The target was a UrcA family protein from Alphaproteobacteria.

Target sequence: MKKTVLLAGALLASLQSHAVTAQSLPRYDVKAHCREVAAFGGAFSESTMDGCMQMEQSAYDQLKRTFPDLSASMRKHCDEVASFGGHGSYSTLQGCIQMEQSSARRNAGTEFKY

Starting nanobody, numbered sequentially along the chain: QVQLVESGGGLVQAGGSLRLSCAASGYGVSLLNFGWFRQAPGKEREGVAAMLSNSKLLLYADSVKGRFTISRDKGKNTVYLQMDSLKPEDTATYYCAAMRNNIRIEPVLQWGQGTQVTVSS

The two are predicted to dock like this:
């Protein structure tokens, strides 16, 4: 009885931690974003809508794994970038994070020369 | 702060080609979303081509599809617009823009100053 309860408790905590981690991503209206993308240049494009939705889904799925490990300031900054003036885009969120991480690596190695 | 400088405009005969360049300068530039826009005399500025989500999605206005190609030189932070089979109706001032997430005209992080393209009959 005690061992079974401990195993069940550990499994629930693991699942809860993963679920909480997945829910830390901002919630964007991806369809609204992709409808605007699909209307670029006038006529609505179903193939562009489909491509946009696939790209957003791919970015979202990757971010679920990595977003919780980011600093709070990076999460906030890139959320502001990705959602400024509109519906938000997970592809833009992912791009912002990659840029910020790349720049942080460069800054760690950069020295000012007098 | 990003500065955008367009170049490559000029006078060309119908059926000819031009390649526009948009050089991004400044520090920490990650150009996630780029657009080329144009404005003909007496007309509103319109979208021509866009490169979204760090070059993963390319968009074109119907009027230029198949004739214009947007591309990027990641090493130099330069975005190009290759314009082939040019027509007199392509005559306009061409602008590049760094965009956040909305591909309509707004919101735009930064505009270039523009480069004139004139296509003669």
């Amino acid at each position: 009885m005690k061992k079974t309860v401990l195993l069940a408790g550990a499994l629930l905590a693991s699942l809860q931690s993963h679920a909480v981690t997945a829910q830390s991503l901002p919630r964007y209206d991806v369809k609204a974003h992709c409808r605007e993308v699909a209307a670029f240049g006038g006529a609505f494009s179903e193939s562009t809508m489909d491509g946009c939705m696939q790209m957003e889904q791919s970015a979202y799925d990757q971010l679920k794994r990595t977003f919780p490990d980011l600093s709070a300031s990076m999460r906030k900054h890139c959320d502001e970038v990705a959602s400024f003036g509109g519906h938000g885009s997970y592809s833009t969120l992912q791009g912002c994070i990659q840029m910020e991480q790349s720049s942080a690596r460069r800054n760690a190695g950069t020295e000012f020369k007098y | 702060q990003v500065q955008l400088v367009e170049s490559g405009g000029g006078l060309v005969q119908a059926g000819g080609s031009l390649r526009l360049s948009c050089a991004a300068s400044g520090y920490g530039v990650s150009l996630l979303n780029f657009g080329w826009f144009r404005q003909a005399p007496g007309k509103e500025r319109e979208g021509v081509a866009a490169m979204l989500s760090n070059s993963k999605l390319l968009l074109y206005a119907d009027s230029v599809k198949g004739r214009f190609t947007i591309s990027r030189d990641k090493g130099k932070n330069t975005v190009y617009l290759q314009m082939d089979s040019l027509k007199p109706e392509d005559t306009a001032t061409y602008y590049c823009a760094a965009m956040r997430n909305n591909i309509r005209i707004e919101p735009v992080l930064q505009w270039g100053q523009g480069t004139q393209v004139t296509v003669s009959s």

None of these binders was made or assayed, so all structures and binding effects are predictions.

## Variant 1: N54L and R100T

The binder's N54, in CDR2, had no steady target contact, while R100, in CDR3, lay against the target's F84. Substituting both gave a variant that ranked better than the start and became the incumbent.

The pose shifted. L54 settled on the target's T92, G95, C96 and M99, displacing the binder's L32 from G95 and C96, and T100 met the target's F84 and G85. The binder's L31 and S55 gained contacts with the target's M99 and S91, respectively. Leucine plausibly suited this largely nonpolar helical patch, but neither substitution could be credited alone.

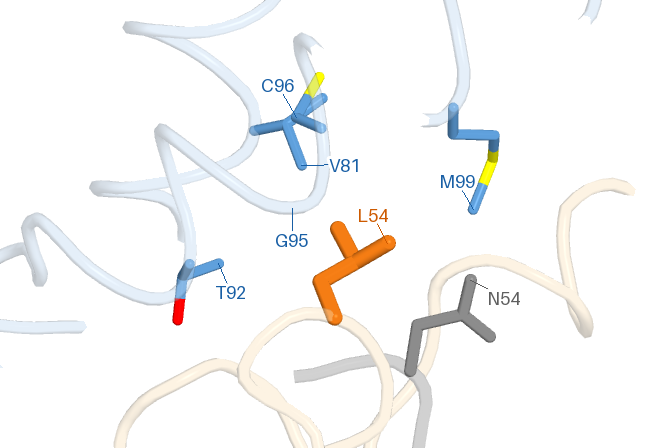
N54L near the target's T92, G95, C96 and M99, with the old binder laid onto the new pose (old side chain gray, new orange, target residues blue). Here and below, any dashes link polar atoms that lie close in one sampled model; the description keeps to bonds found in a majority of the models.

## Variant 2: I103L

In CDR3, I103 rested on the target's E36, V37 and F40. Leucine was superior by the score and was kept. L103 retained only V37 in this model, while the binder's L57 also reached that valine. Moving the side chain's branch point may have eased the local fit.

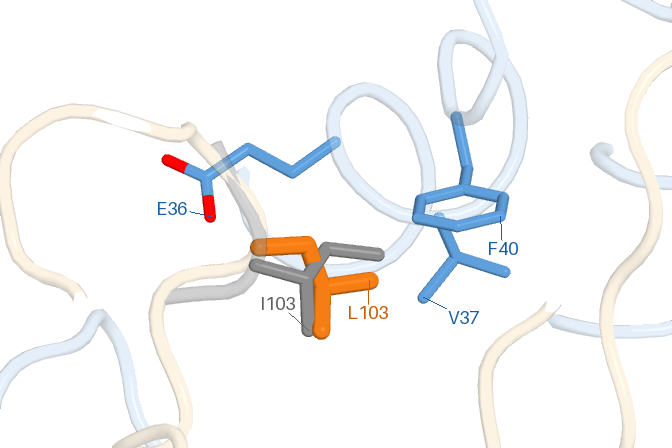
I103L beside the target's E36, V37 and F40.

## Variant 3: L58I

The binder's L58, in CDR2, made no lasting contact with the target. The isoleucine variant ranked worse and was dropped. I58 made none either, so the contacts did not explain the result.

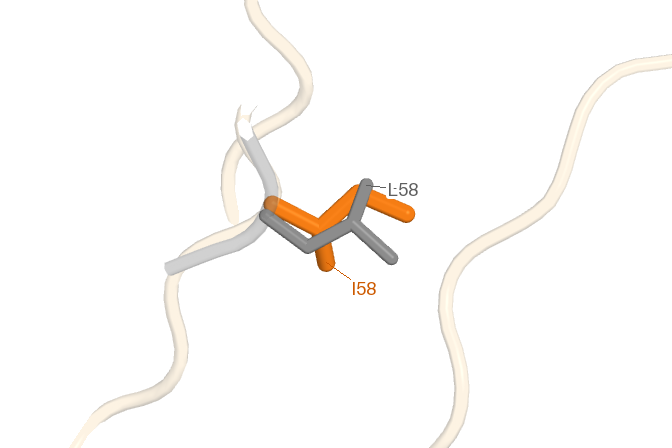
L58I, with no target residue close enough to draw.

## Variant 4: R104L

R104, in CDR3, formed a salt bridge with the target's E36. Leucine was expected to hurt, and arginine stayed. L104 lay against the glutamate but could not pair with its charge, a loss that probably outweighed a new hydrogen bond from the binder's N102 to the target's G85 backbone.

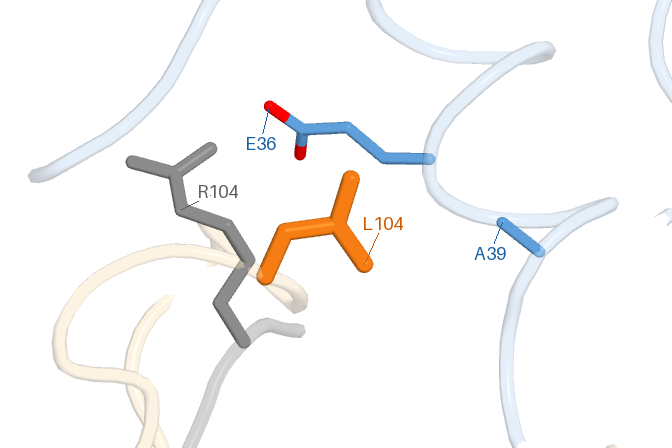
R104L near the target's E36 and A39.

## Variant 5: R104K

Lysine next replaced the same arginine, the partner of the target's E36. This variant was inferior by the score and was discarded. K104 only grazed E36, suggesting that positive charge needed arginine's reach and broad hydrogen-bonding group to be useful here.

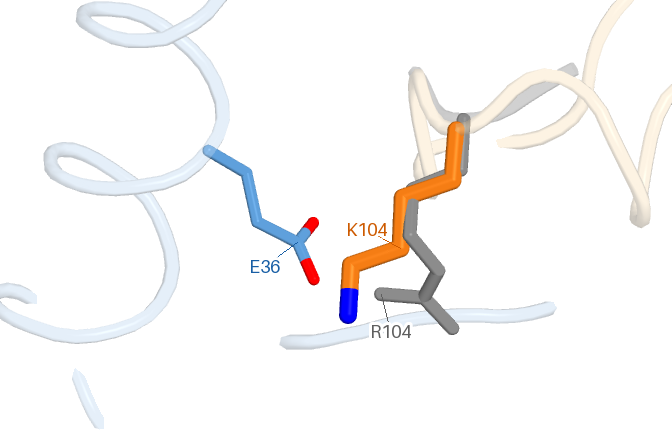
R104K beside the target's E36.

## Variant 6: L54M

The incumbent's L54 covered the target's T92, G95, C96 and M99. With methionine, the binder was predicted to bind more weakly, so leucine remained. M54 touched the same residues, but the binder's L31 lost the target's M99. The longer, more flexible chain may have disturbed that neighboring contact.

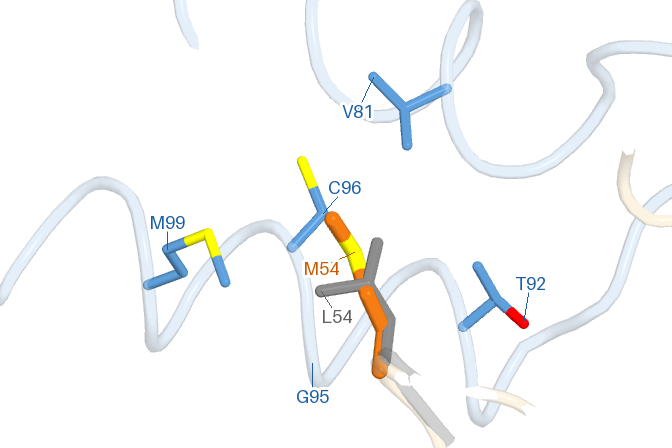
L54M among the target's T92, G95, C96 and M99.

## Variant 7: L59P

L59, in CDR2, sat against the target's V37 and F40. Proline ranked far worse and was rejected. No reliable binding arrangement emerged. Proline shortens the nonpolar side chain and removes a backbone NH, so both packing and local structure may have suffered.

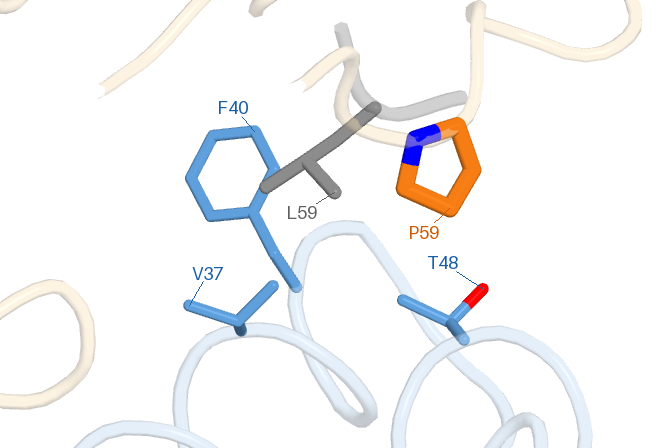
L59P near the target's V37 and F40.

## Variant 8: N102L

The binder's N102, in CDR3, only brushed the target's E36 and G85. Leucine was far inferior by the score and was not kept. The model could not place this binder with confidence. A nonpolar group was probably a poor match for a carboxylate and a glycine's backbone.

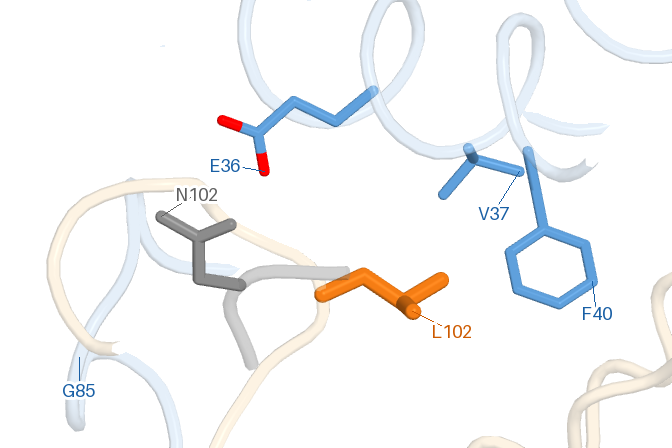
N102L near the target's E36 and G85, with the variant laid onto the earlier design's pose.

## Variant 9: N102S

Serine then replaced that asparagine and its faint contacts with the target's E36 and G85. It was expected to help, and the variant became the incumbent. S102 hydrogen-bonded to E36, as did the backbone of the binder's L103. A small polar side chain apparently let the loop approach the glutamate more favorably.

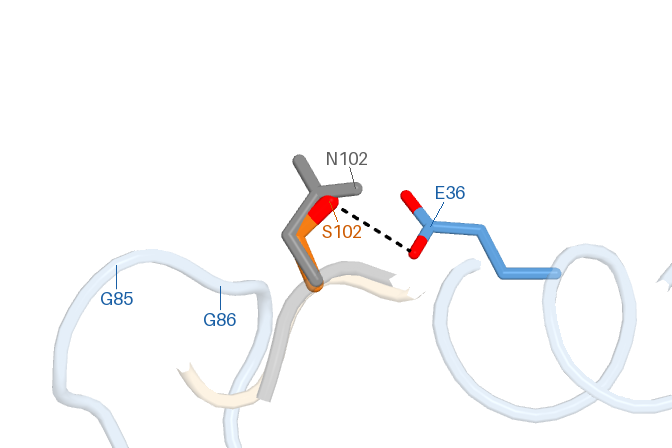
N102S beside the target's E36, G85 and G86.

## Variant 10: L59F and N101R

The binder's L59 rested on the target's V37 and F40, while N101, in CDR3, hydrogen-bonded to the target backbone at V81, A82 and F84. The double substitution ranked far worse and was set aside. Its position on the target was uncertain. Either larger side chain might have caused crowding, and their effects could not be separated.

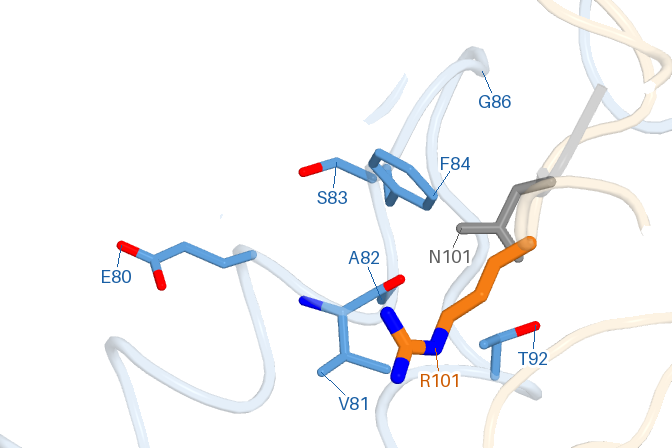
N101R near the target's V81, A82 and F84, with the variant laid onto the earlier design's pose.

## Variant 11: N101Y

Here only N101 changed, the residue bonded to the target's V81, A82 and F84 backbone. Tyrosine was expected to hurt greatly, and the incumbent stood. No dependable pose was found. A bulky ring probably could not reproduce the close hydrogen bonding of asparagine's compact amide.

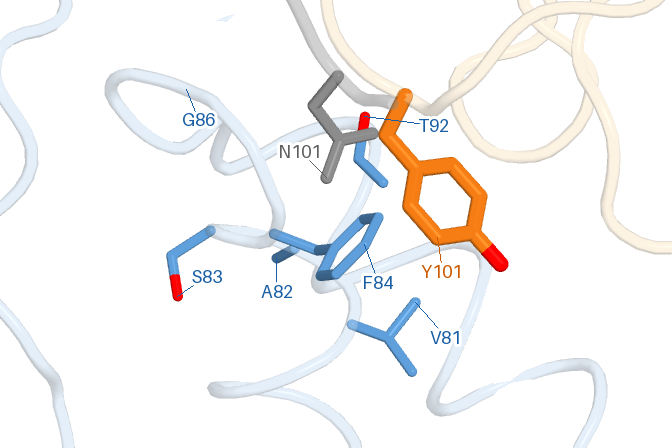
N101Y near the target's V81, A82 and F84.

## Variant 12: L59S

Serine replaced the leucine lying on the target's V37 and F40. The variant was predicted to bind more weakly and was dropped. S59 still touched F40 and hydrogen-bonded to the V37 backbone, but the binder's S102 and L103 lost their bonds to the target's E36. The new polar contact seemingly did not repay those losses and the reduced nonpolar cover.

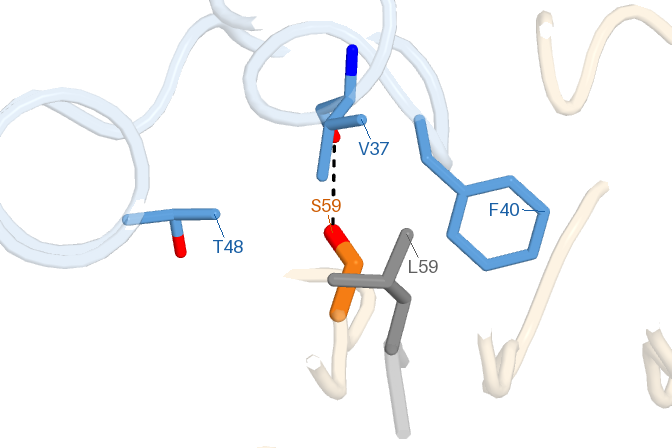
L59S near the target's V37 and F40.

## Variant 13: N101L

Leucine, similar in size, replaced the asparagine that held the target's V81, A82 and F84 backbone. It was far inferior by the score, so N101 stayed. L101 touched the target's H33, G88 and S89 and kept the backbone-to-backbone bond with F84, but the side-chain hydrogen bonds vanished, as did that from the binder's S102 to the target's E36. The site evidently needed amide chemistry as well as size.

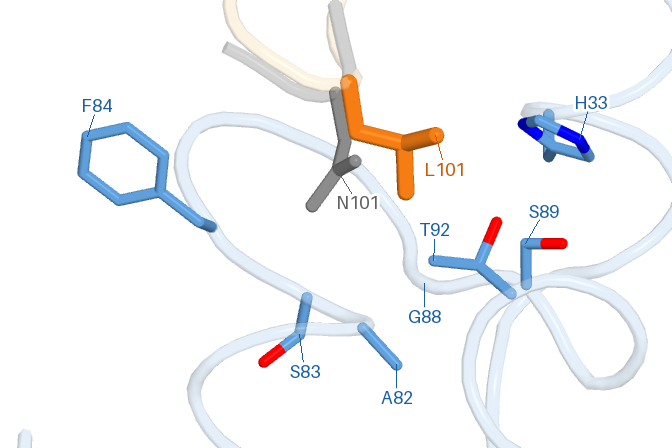
L101 from N101L near the target's H33, F84, G88 and S89.

## Variant 14: S55R

S55, in CDR2, lay against the target's S91. Arginine ranked far worse and was discarded. R55 found no steady partner and the pose shifted: the binder's L54 lost the target's T92 and C96, and N101 lost a hydrogen bond to the target's F84 backbone. There was probably too little room for a long side chain.

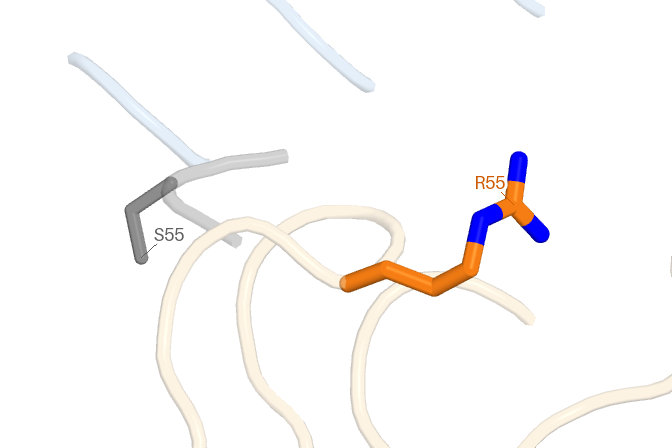
S55R, with the old binder laid onto the new pose and no target residue close enough to draw.

## Variant 15: P107K

P107, in CDR3, had initially touched the target's F84 and G85 but had no steady contact in the incumbent. The lysine variant was predicted to bind more tightly and took over. K107 merely skimmed G85, which hardly explained the gain. Removing proline's backbone constraint may have contributed.

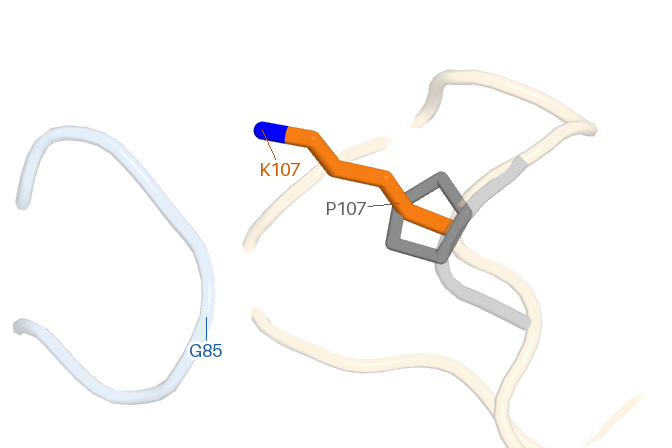
P107K near the target's G85.

## Variant 16: L31G and S55G

The binder's L31, in CDR1, rested on the target's V81 and M99, and S55 on its S91. Together, the glycines were expected to hurt severely and were rejected. G31 scarcely reached its partners, G55 had no steady contact, and the binder's T100 lost a hydrogen bond to the target's G85 backbone. Lost packing and looser loops were plausible causes, though neither substitution was isolated.

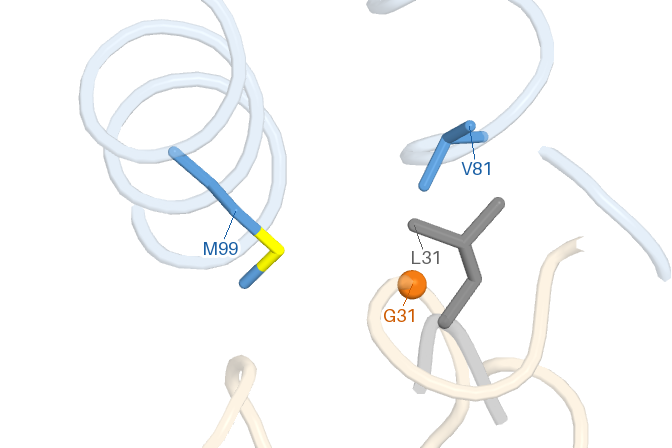
L31G near the target's V81 and M99.

## Variant 17: L57M

L57, in CDR2, touched the target's V37 and M55. Methionine ranked about the same, leaving the incumbent in place. M57 kept M55 and exchanged V37 for the target's C52, apparently an even trade between nonpolar contacts.

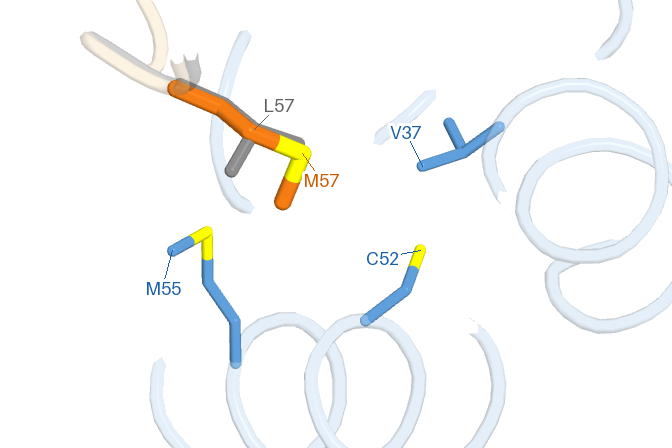
L57M among the target's V37, C52 and M55.

## Variant 18: L57D

Aspartate replaced the same leucine on the target's V37 and M55. It was inferior by the score and was not kept. D57 retained only M55, and a short, charged side chain probably suited this nonpolar surface poorly.

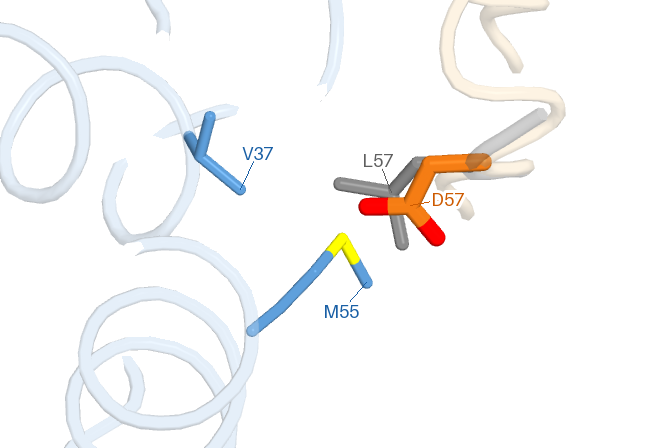
L57D near the target's V37 and M55.

## The best design

Variant 15 was best overall, carrying N54L, R100T, I103L, N102S and P107K. It ranked far better than the start, with a confidently predicted interface.

Final sequence: QVQLVESGGGLVQAGGSLRLSCAASGYGVSLLNFGWFRQAPGKEREGVAAMLSLSKLLLYADSVKGRFTISRDKGKNTVYLQMDSLKPEDTATYYCAAMTNSLRIEKVLQWGQGTQVTVSS

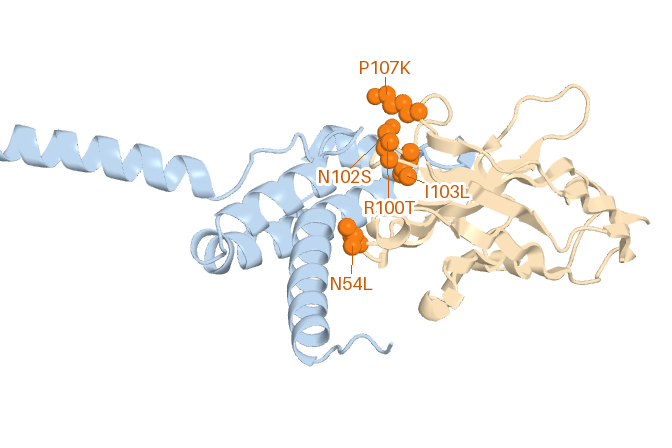
The final complex, with the target pale blue, the binder pale orange and side chains differing from the start as orange spheres.

The predictions favored a polar CDR3 anchor flanked by nonpolar packing. The binder's N101 supplied an amide for the target backbone at V81, A82 and F84, with T100 alongside on F84 and G85. The target's E36 was best served by small, polar S102, the L103 backbone and R104, although the final model showed that arginine only packing against it.

Leucine suited the nonpolar surfaces: binder positions 59 and 103 on the target's V37 and F40, 54 on its T92, G95, C96 and M99, and 31 on its V81 and M99. Binder position 57, on the target's M55, accepted leucine or methionine. Small S55 fitted against the target's S91, and lysine was preferred to proline at binder position 107 for unclear reasons.

In the binder, the predictions argued against replacing N101 or R104, and against leucine at 102, arginine at 55, aspartate at 57, proline or serine at 59, and paired glycines at 31 and 55. Even the conservative L54M and L58I were disfavored.